Researcher: The target is an Activator of Hsp90 ATPase homologue 1/2-like C-terminal domain-containing protein: MTETARTSLPIAARRDAIWHALTDPDTIARYMYGARVTTDWQAGSPITYRGEWEGKPYEDKGTILEIVPGERLVTSYYSPLSGKPDVPESYQTVSYLLADDGDRTLVTITQDGCADRAESDRMSANWASTLESLRSVVEQS

The starting design is a 66-residue minibinder: MKKKLSKEDLEEILKGGFTPQRRDYIISALEEEGFEVNFESEEEASEETKEEARKVIKAFIDRRLQ

Co-folded model of the target and the binder:
């Protein structure tokens, strides 16, 4: 049995602006600290995340499991840094959900496959930090 | 006694492309080495503490990706 990380943040922007920020690689790099995303944004297609820290390149990856523009994006995700082998059991599922919240949009992120409550709490806090960065990028446009 | 890192300290240390998931793996490794990462803290860590954190992160990455 695994735990799920979950966090939500209302953002003062329309769904289409937030959706652009979730799917435009140049914008993604701004709130994901330079990570470069490559995908064709189609269900079933691979998605990769590339970057470099102190001269060491990395590549994390997954598959787009579901994509409904302006509503939700669901991907699988794997990083070699997890210390787990590259097998299906090592992949986590990440979802990005957009819902109307009055004149704002409520953005909800979930990530399954956390081993225990401590991991899901830490991942929730980490995603909350990322959501704040997304809000800053979107609300300053 | 734990060495404290704020959210801003971690962002400074990890500039260069960490996804939220990679950031979590790093936080876990830091905590195992006696750091406390507190996203609500506004107190900046010393340069010595930040440099020690970088050494822990480098060792962790080298170990996981060798």
């Amino acid at each position: 049995m695994t735990e799920t990380a979950r966090t939500s943040l209302p953002i003062a922007a329309r769904r289409d602006a937030i959706w652009h920020a979730l799917t435009d690689p140049d914008t993604i790099a701004r709130y994901m600290y330079g990570a470069r995303v490559t995908t064709d944004w189609q269900a079933g297609s691979p998605i990769t995340y590339r970057g470099e820290w102190e001269g060491k390149p990395y590549e994390d990856k997954g598959t787009i499991l579901e994509i409904v523009p302006g509503e939700r994006l669901v991907t699988s995700y794997y990083s070699p840094l997890s210390g787990k082998p590259d097998v299906p059991e090592s992949y986590q599922t990440v979802s990005y959900l957009l819902a109307d919240d009055g004149d704002r949009t409520l953005v909800t992120i979930t990530q399954d496959g956390c081993a225990d409550r401590a991991e899901s709490d830490r991942m929730s806090a980490n995603w909350a930090s990322t959501l704040e960065s997304l809000r800053s990028v979107v609300e300053q446009s | 006694m734990k060495k404290k890192l704020s959210k801003e300290d971690l962002e400074e240390i990890l500039k260069g492309g960490f996804t939220p998931q990679r950031r979590d793996y790093i936080i876990s490794a830091l905590e195992e080495e006696g750091f406390e990462v507190n996203f609500e803290s506004e107190e900046e860590a010393s340069e010595e503490t930040k440099e020690e954190a970088r050494k822990v992160i480098k060792a962790f990455i080298d170990r996981r990706l060798q």

Where does it sit?

Modeller: Its loop around F18 and second helix meet the target's Y33, Y58, D60, Y77 and the helix carrying R122 and N126. Its third helix lies against the target's W53 and L81. All structures here are computed, and each binding change comes from a model's assessment of the interface, with nothing measured.

Researcher: How does T19P fare? This binder loop threonine rests on the target's Y49 and hydrogen-bonds to Y77.

Modeller: It gives a predicted loss. Proline contacts the target's A35 and Y58 instead, and the missing hydroxyl probably matters, since the Y77 bond goes with it.

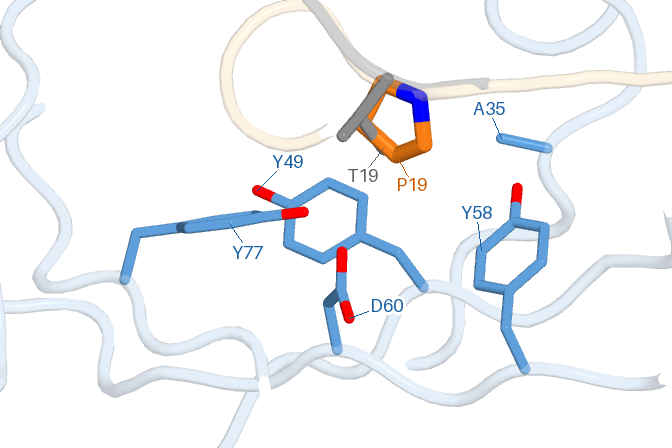
T19P beside the target's Y49 and Y77, with the old side chain gray, the new one orange and target residues blue. Each close-up shows one of several predicted models, with close polar atoms joined by dashes; only those that persist from model to model count as bonds in the text.

Researcher: And F60I, in the third helix, where phenylalanine only grazes the target's L81?

Modeller: Predicted binding drops. Isoleucine grazes L81 too, so local contacts explain little, though the binder's K7 and R23 lose hydrogen bonds elsewhere.

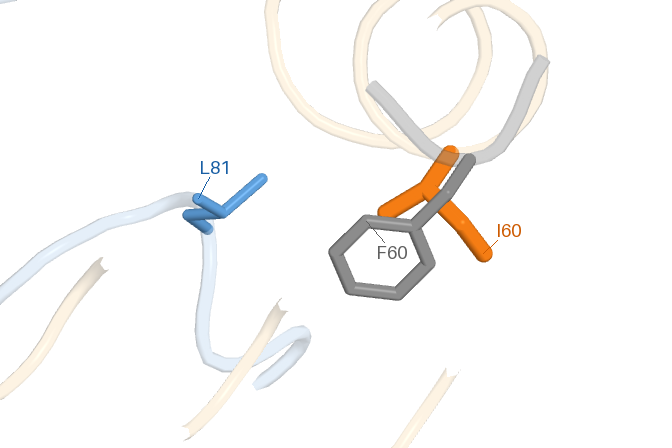
F60I near the target's L81.

Researcher: I57, in the same helix, leans on the target's W53. What about I57L?

Modeller: That is a predicted loss. Leucine still meets W53. Its different branching may shift the helices, as the binder's K7 and F39 lose distant contacts.

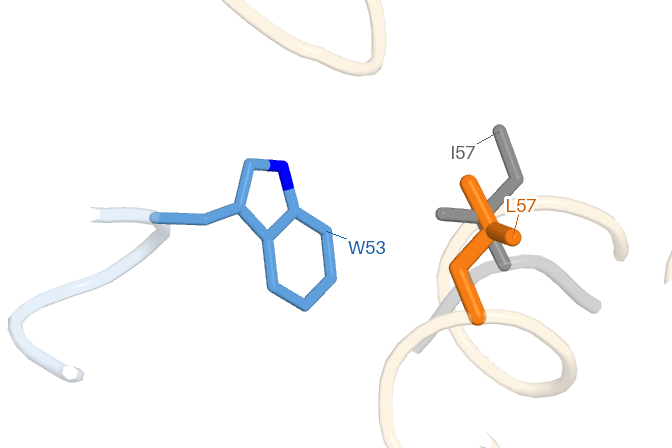
I57L with the target's W53.

Researcher: K7F+E11R changes the first helix, where K7 hydrogen-bonds to the target's S129 and E11 to Y33.

Modeller: The prediction hardly moves. Both new side chains touch the same partners without hydrogen bonds, suggesting those bonds are dispensable. The starting design remains the baseline.

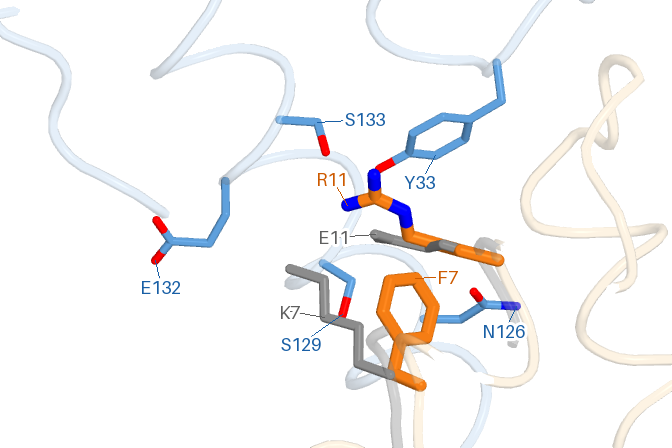
K7F+E11R near the target's Y33 and S129.

Researcher: What of S28Q+D62W? The binder's S28 just brushes the target's R122, and D62 forms a salt bridge with K56.

Modeller: Predicted binding stays level. Glutamine reaches R122, and tryptophan lies against W53 and K56, so added packing may offset the missing salt bridge.

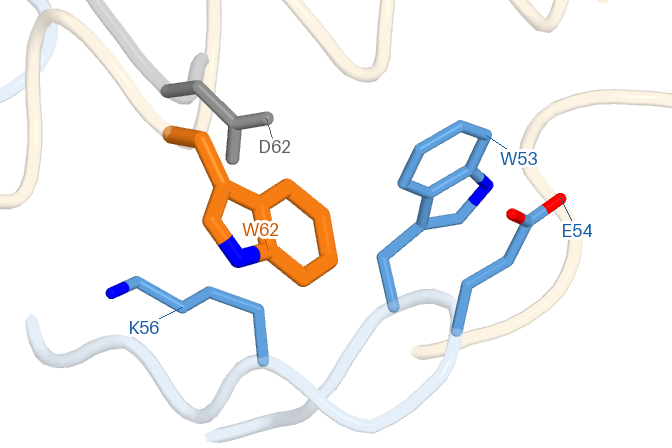
D62W beside the target's W53 and K56.

Researcher: Y25, in the second helix, sits against the target's L81 and S82. How does Y25M do?

Modeller: There is no appreciable predicted change. Methionine covers both residues, so an aromatic ring seems optional here.

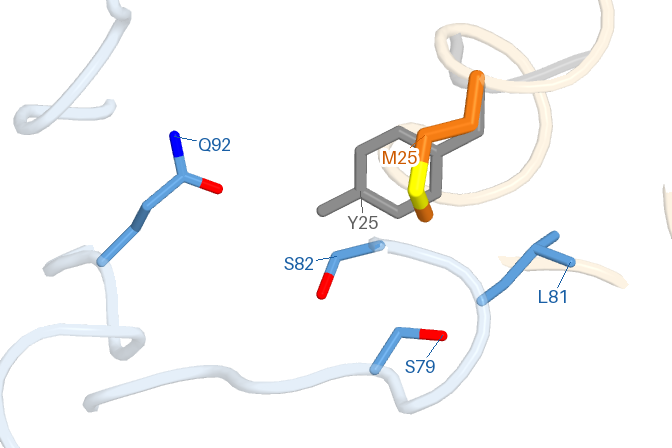
Y25M with the target's L81 and S82.

Researcher: R22S+D24N removes two charges from that helix. R22 touches the target's Y58 and L81 and pairs with D60. D24 contacts M123 and pairs with R122, close to the acidic E119.

Modeller: The pair brings a predicted gain and becomes the baseline. Serine hydrogen-bonds to the target's D60 and S79, while asparagine bonds to R122 and keeps M123. The binder's F18 now reaches Y58 and L81, and T19 bonds to D60. Serine may make room for the loop, and asparagine may relieve repulsion from E119, but their contributions cannot be separated.

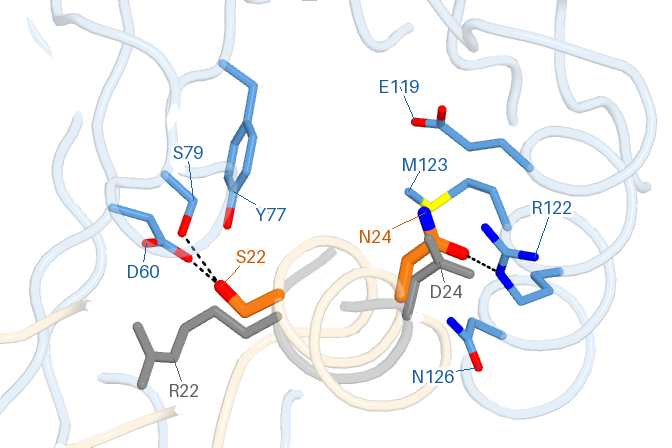
R22S+D24N among the target's D60, S79, E119 and R122.

Researcher: In that baseline, Q21 lies against the target's Y77, M123 and W127. What does Q21P do?

Modeller: It yields a predicted gain and is carried forward. Proline keeps all three contacts and adds Q111, while the binder's P20 settles against N126. A compact nonpolar ring probably suits this largely hydrophobic pocket, and proline can steady a helix's first turn.

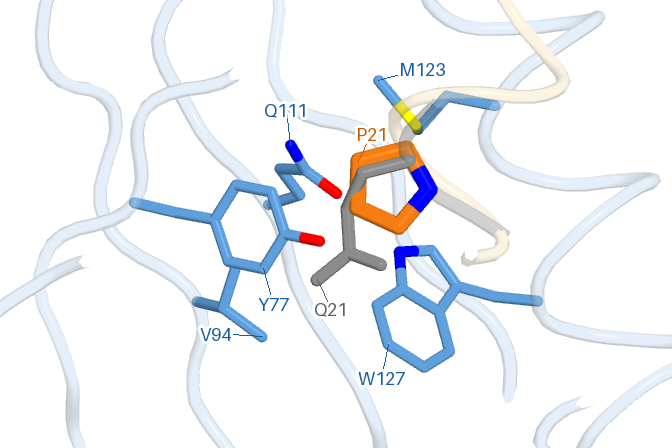
Q21P among the target's Y77, Q111, M123 and W127.

Researcher: What about I27E+T49E? The binder's I27 rests on the target's R122, and T49 has no lasting target contact.

Modeller: Together they produce a predicted loss. E27 touches R122 without forming a salt bridge, and E49 stays off the interface. The binder's P20 loses its backbone bond to N126 and I61 leaves L81, which may contribute.

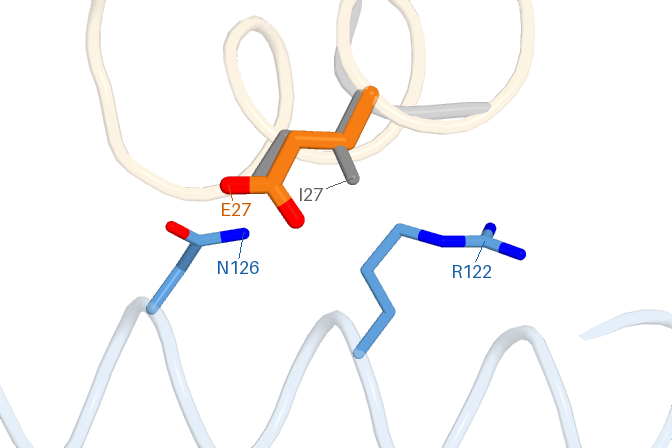
I27E near the target's R122 and N126.

Researcher: And I27E+I61V? Here I27 again starts on R122, while the binder's I61 spans the target's W53 and L81.

Modeller: This design is predicted to match the baseline, which stays. E27 hydrogen-bonds to N126, and valine contacts W53 and K56. Glutamate can evidently be accommodated, so the previous loss cannot simply be pinned on it.

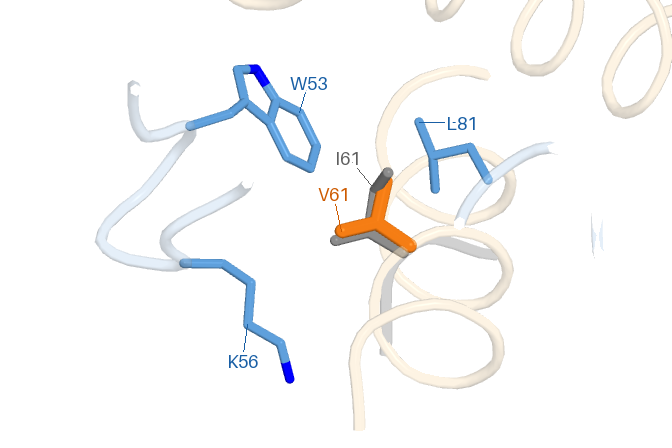
I61V with the target's W53, K56 and L81.

Researcher: The binder's F18 nestles among the target's W53, Y58 and L81, its backbone bonded to Y58. How does F18W compare?

Modeller: A loss is predicted. Tryptophan touches all three, but that backbone bond goes and the binder's I61 leaves L81. The larger ring may displace its neighbours.

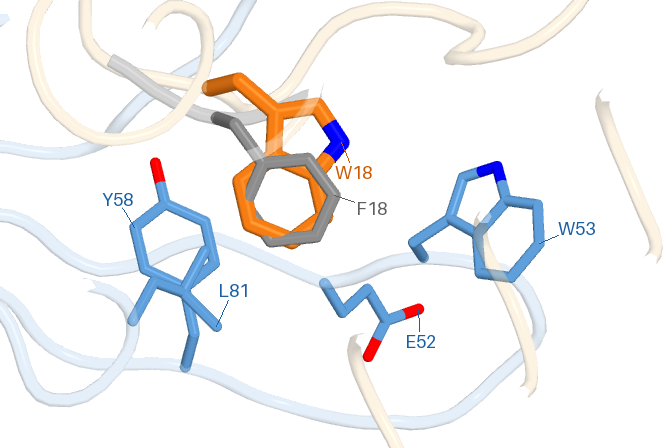
F18W among the target's W53, Y58 and L81.

Researcher: Consider E11D+R64Q. The binder's E11 now scarcely reaches Y33. R64 bonds to the backbone of the target's L81 and S82 and touches L81 and G83.

Modeller: Predicted binding is essentially unchanged. Aspartate stays marginal, and glutamine keeps the L81 bond and packing, which may be enough.

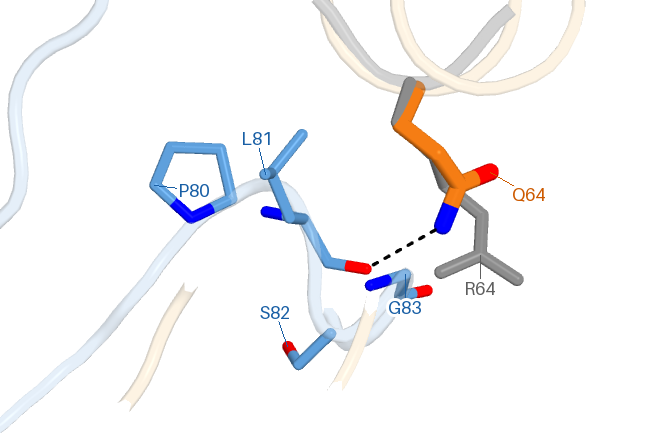
R64Q beside the target's L81, S82 and G83.

Researcher: What happens with T19I+F60D? The binder's T19 touches Y49 and bonds to the target's D60 and Y77, while its F60 now rests on L81.

Modeller: The predicted loss is large. Isoleucine contacts M32, Y49 and Y77 but makes neither hydrogen bond. The new aspartate leaves the target, and the binder's I61 and R64 lose contacts with L81. Either mutation could be responsible, as both positions also suffered when changed alone.

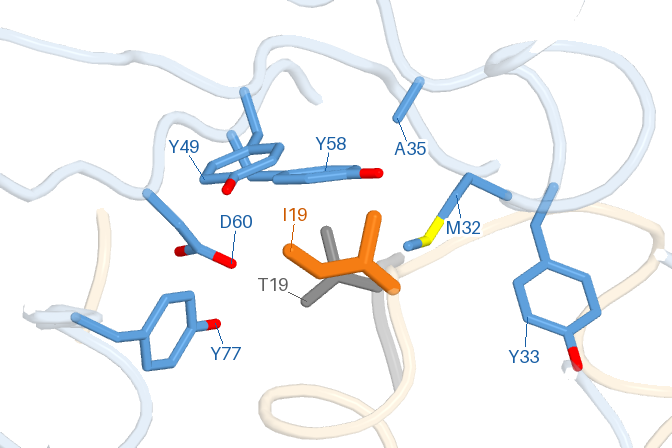
T19I among the target's M32, Y49, D60 and Y77.

Researcher: And F18M, replacing the ring between the target's W53, Y58 and L81?

Modeller: The model predicts a loss. Methionine keeps Y58 but misses W53 and L81, so a flexible chain probably fills this space less well.

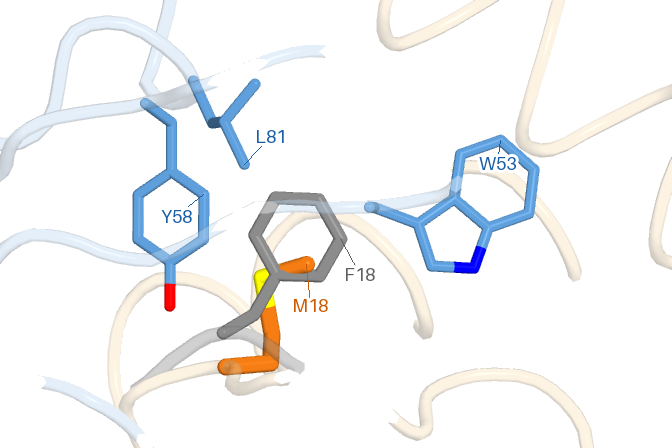
F18M with the target's W53, Y58 and L81.

Researcher: F18D+R64P changes that same ring and the arginine bonded to the target's L81 and S82 backbone.

Modeller: Predicted binding falls sharply. Aspartate touches Y33 and W53, proline has no stable target contact, and the binder's I61 and L65 leave L81. A charge in a hydrophobic patch and a proline late in a helix could each do harm.

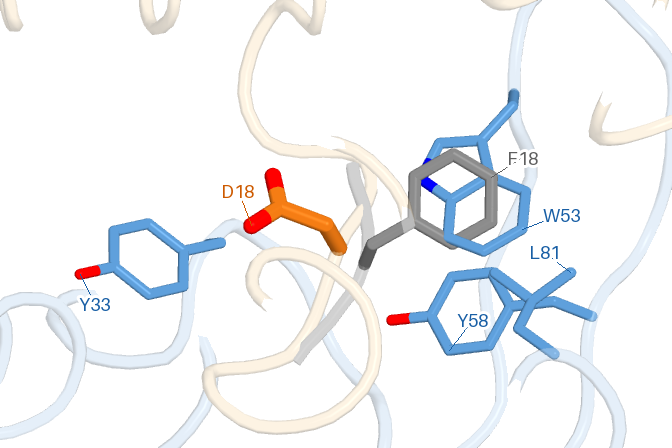
F18D near the target's Y33, W53, Y58 and L81.

Researcher: How about L14K+S22T? The binder's L14 leans on the target's W53, and S22 bonds to D60 and S79.

Modeller: They cause a large predicted loss. Lysine only skims Y33 and W53. Threonine presses on Y58 and L81 without serine's bonds, and the binder's F18 loses L81. Crowding by the extra methyl and lost hydrophobic cover on W53 are both plausible.

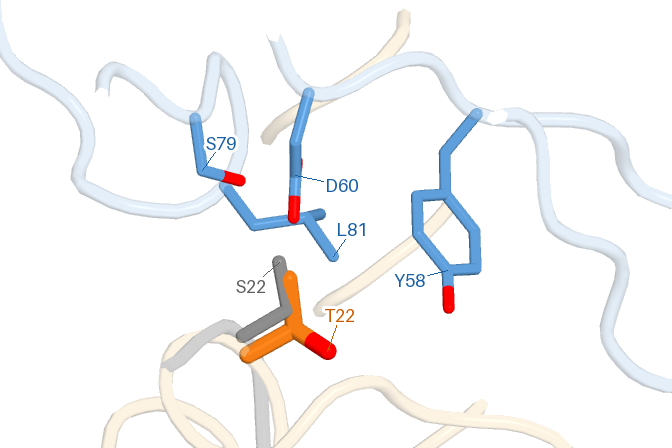
S22T among the target's Y58, D60, S79 and L81.

Researcher: Which design is best overall?

Modeller: The one carrying Q21P+R22S+D24N, with a large predicted gain over the start and a confidently modelled interface: MKKKLSKEDLEEILKGGFTPPSRNYIISALEEEGFEVNFESEEEASEETKEEARKVIKAFIDRRLQ

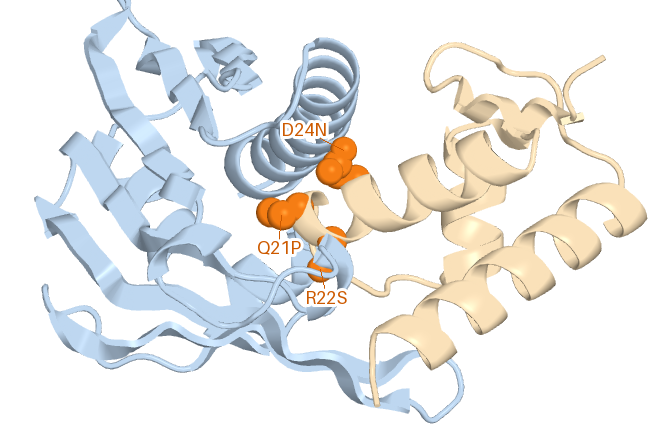
The final complex, with the target pale blue, the binder pale orange and side chains that differ from the start as orange spheres.

Researcher: What does this target want from a binder?

Modeller: The predictions favor hydrophobic cover on the target's W53, Y58 and L81, with the binder's F18 central and L14, I57, F60 and I61 around it. They favor P20 and P21 against the target's W127 region, and small hydroxyl side chains, T19 and S22, bonding to its D60, Y77 and S79. Neutral N24, gained together with S22, suits the spot near the target's E119 and R122.

Binder positions 7, 11, 25, 28 and 62 look more forgiving, and 64 accepts glutamine. The predictions argue against replacing F18, removing the hydroxyl at 19, or even modest swaps at 57 and 60. On evidence from paired mutations only, they also discourage charges at 14, 18 and 60, threonine at 22 and proline at 64.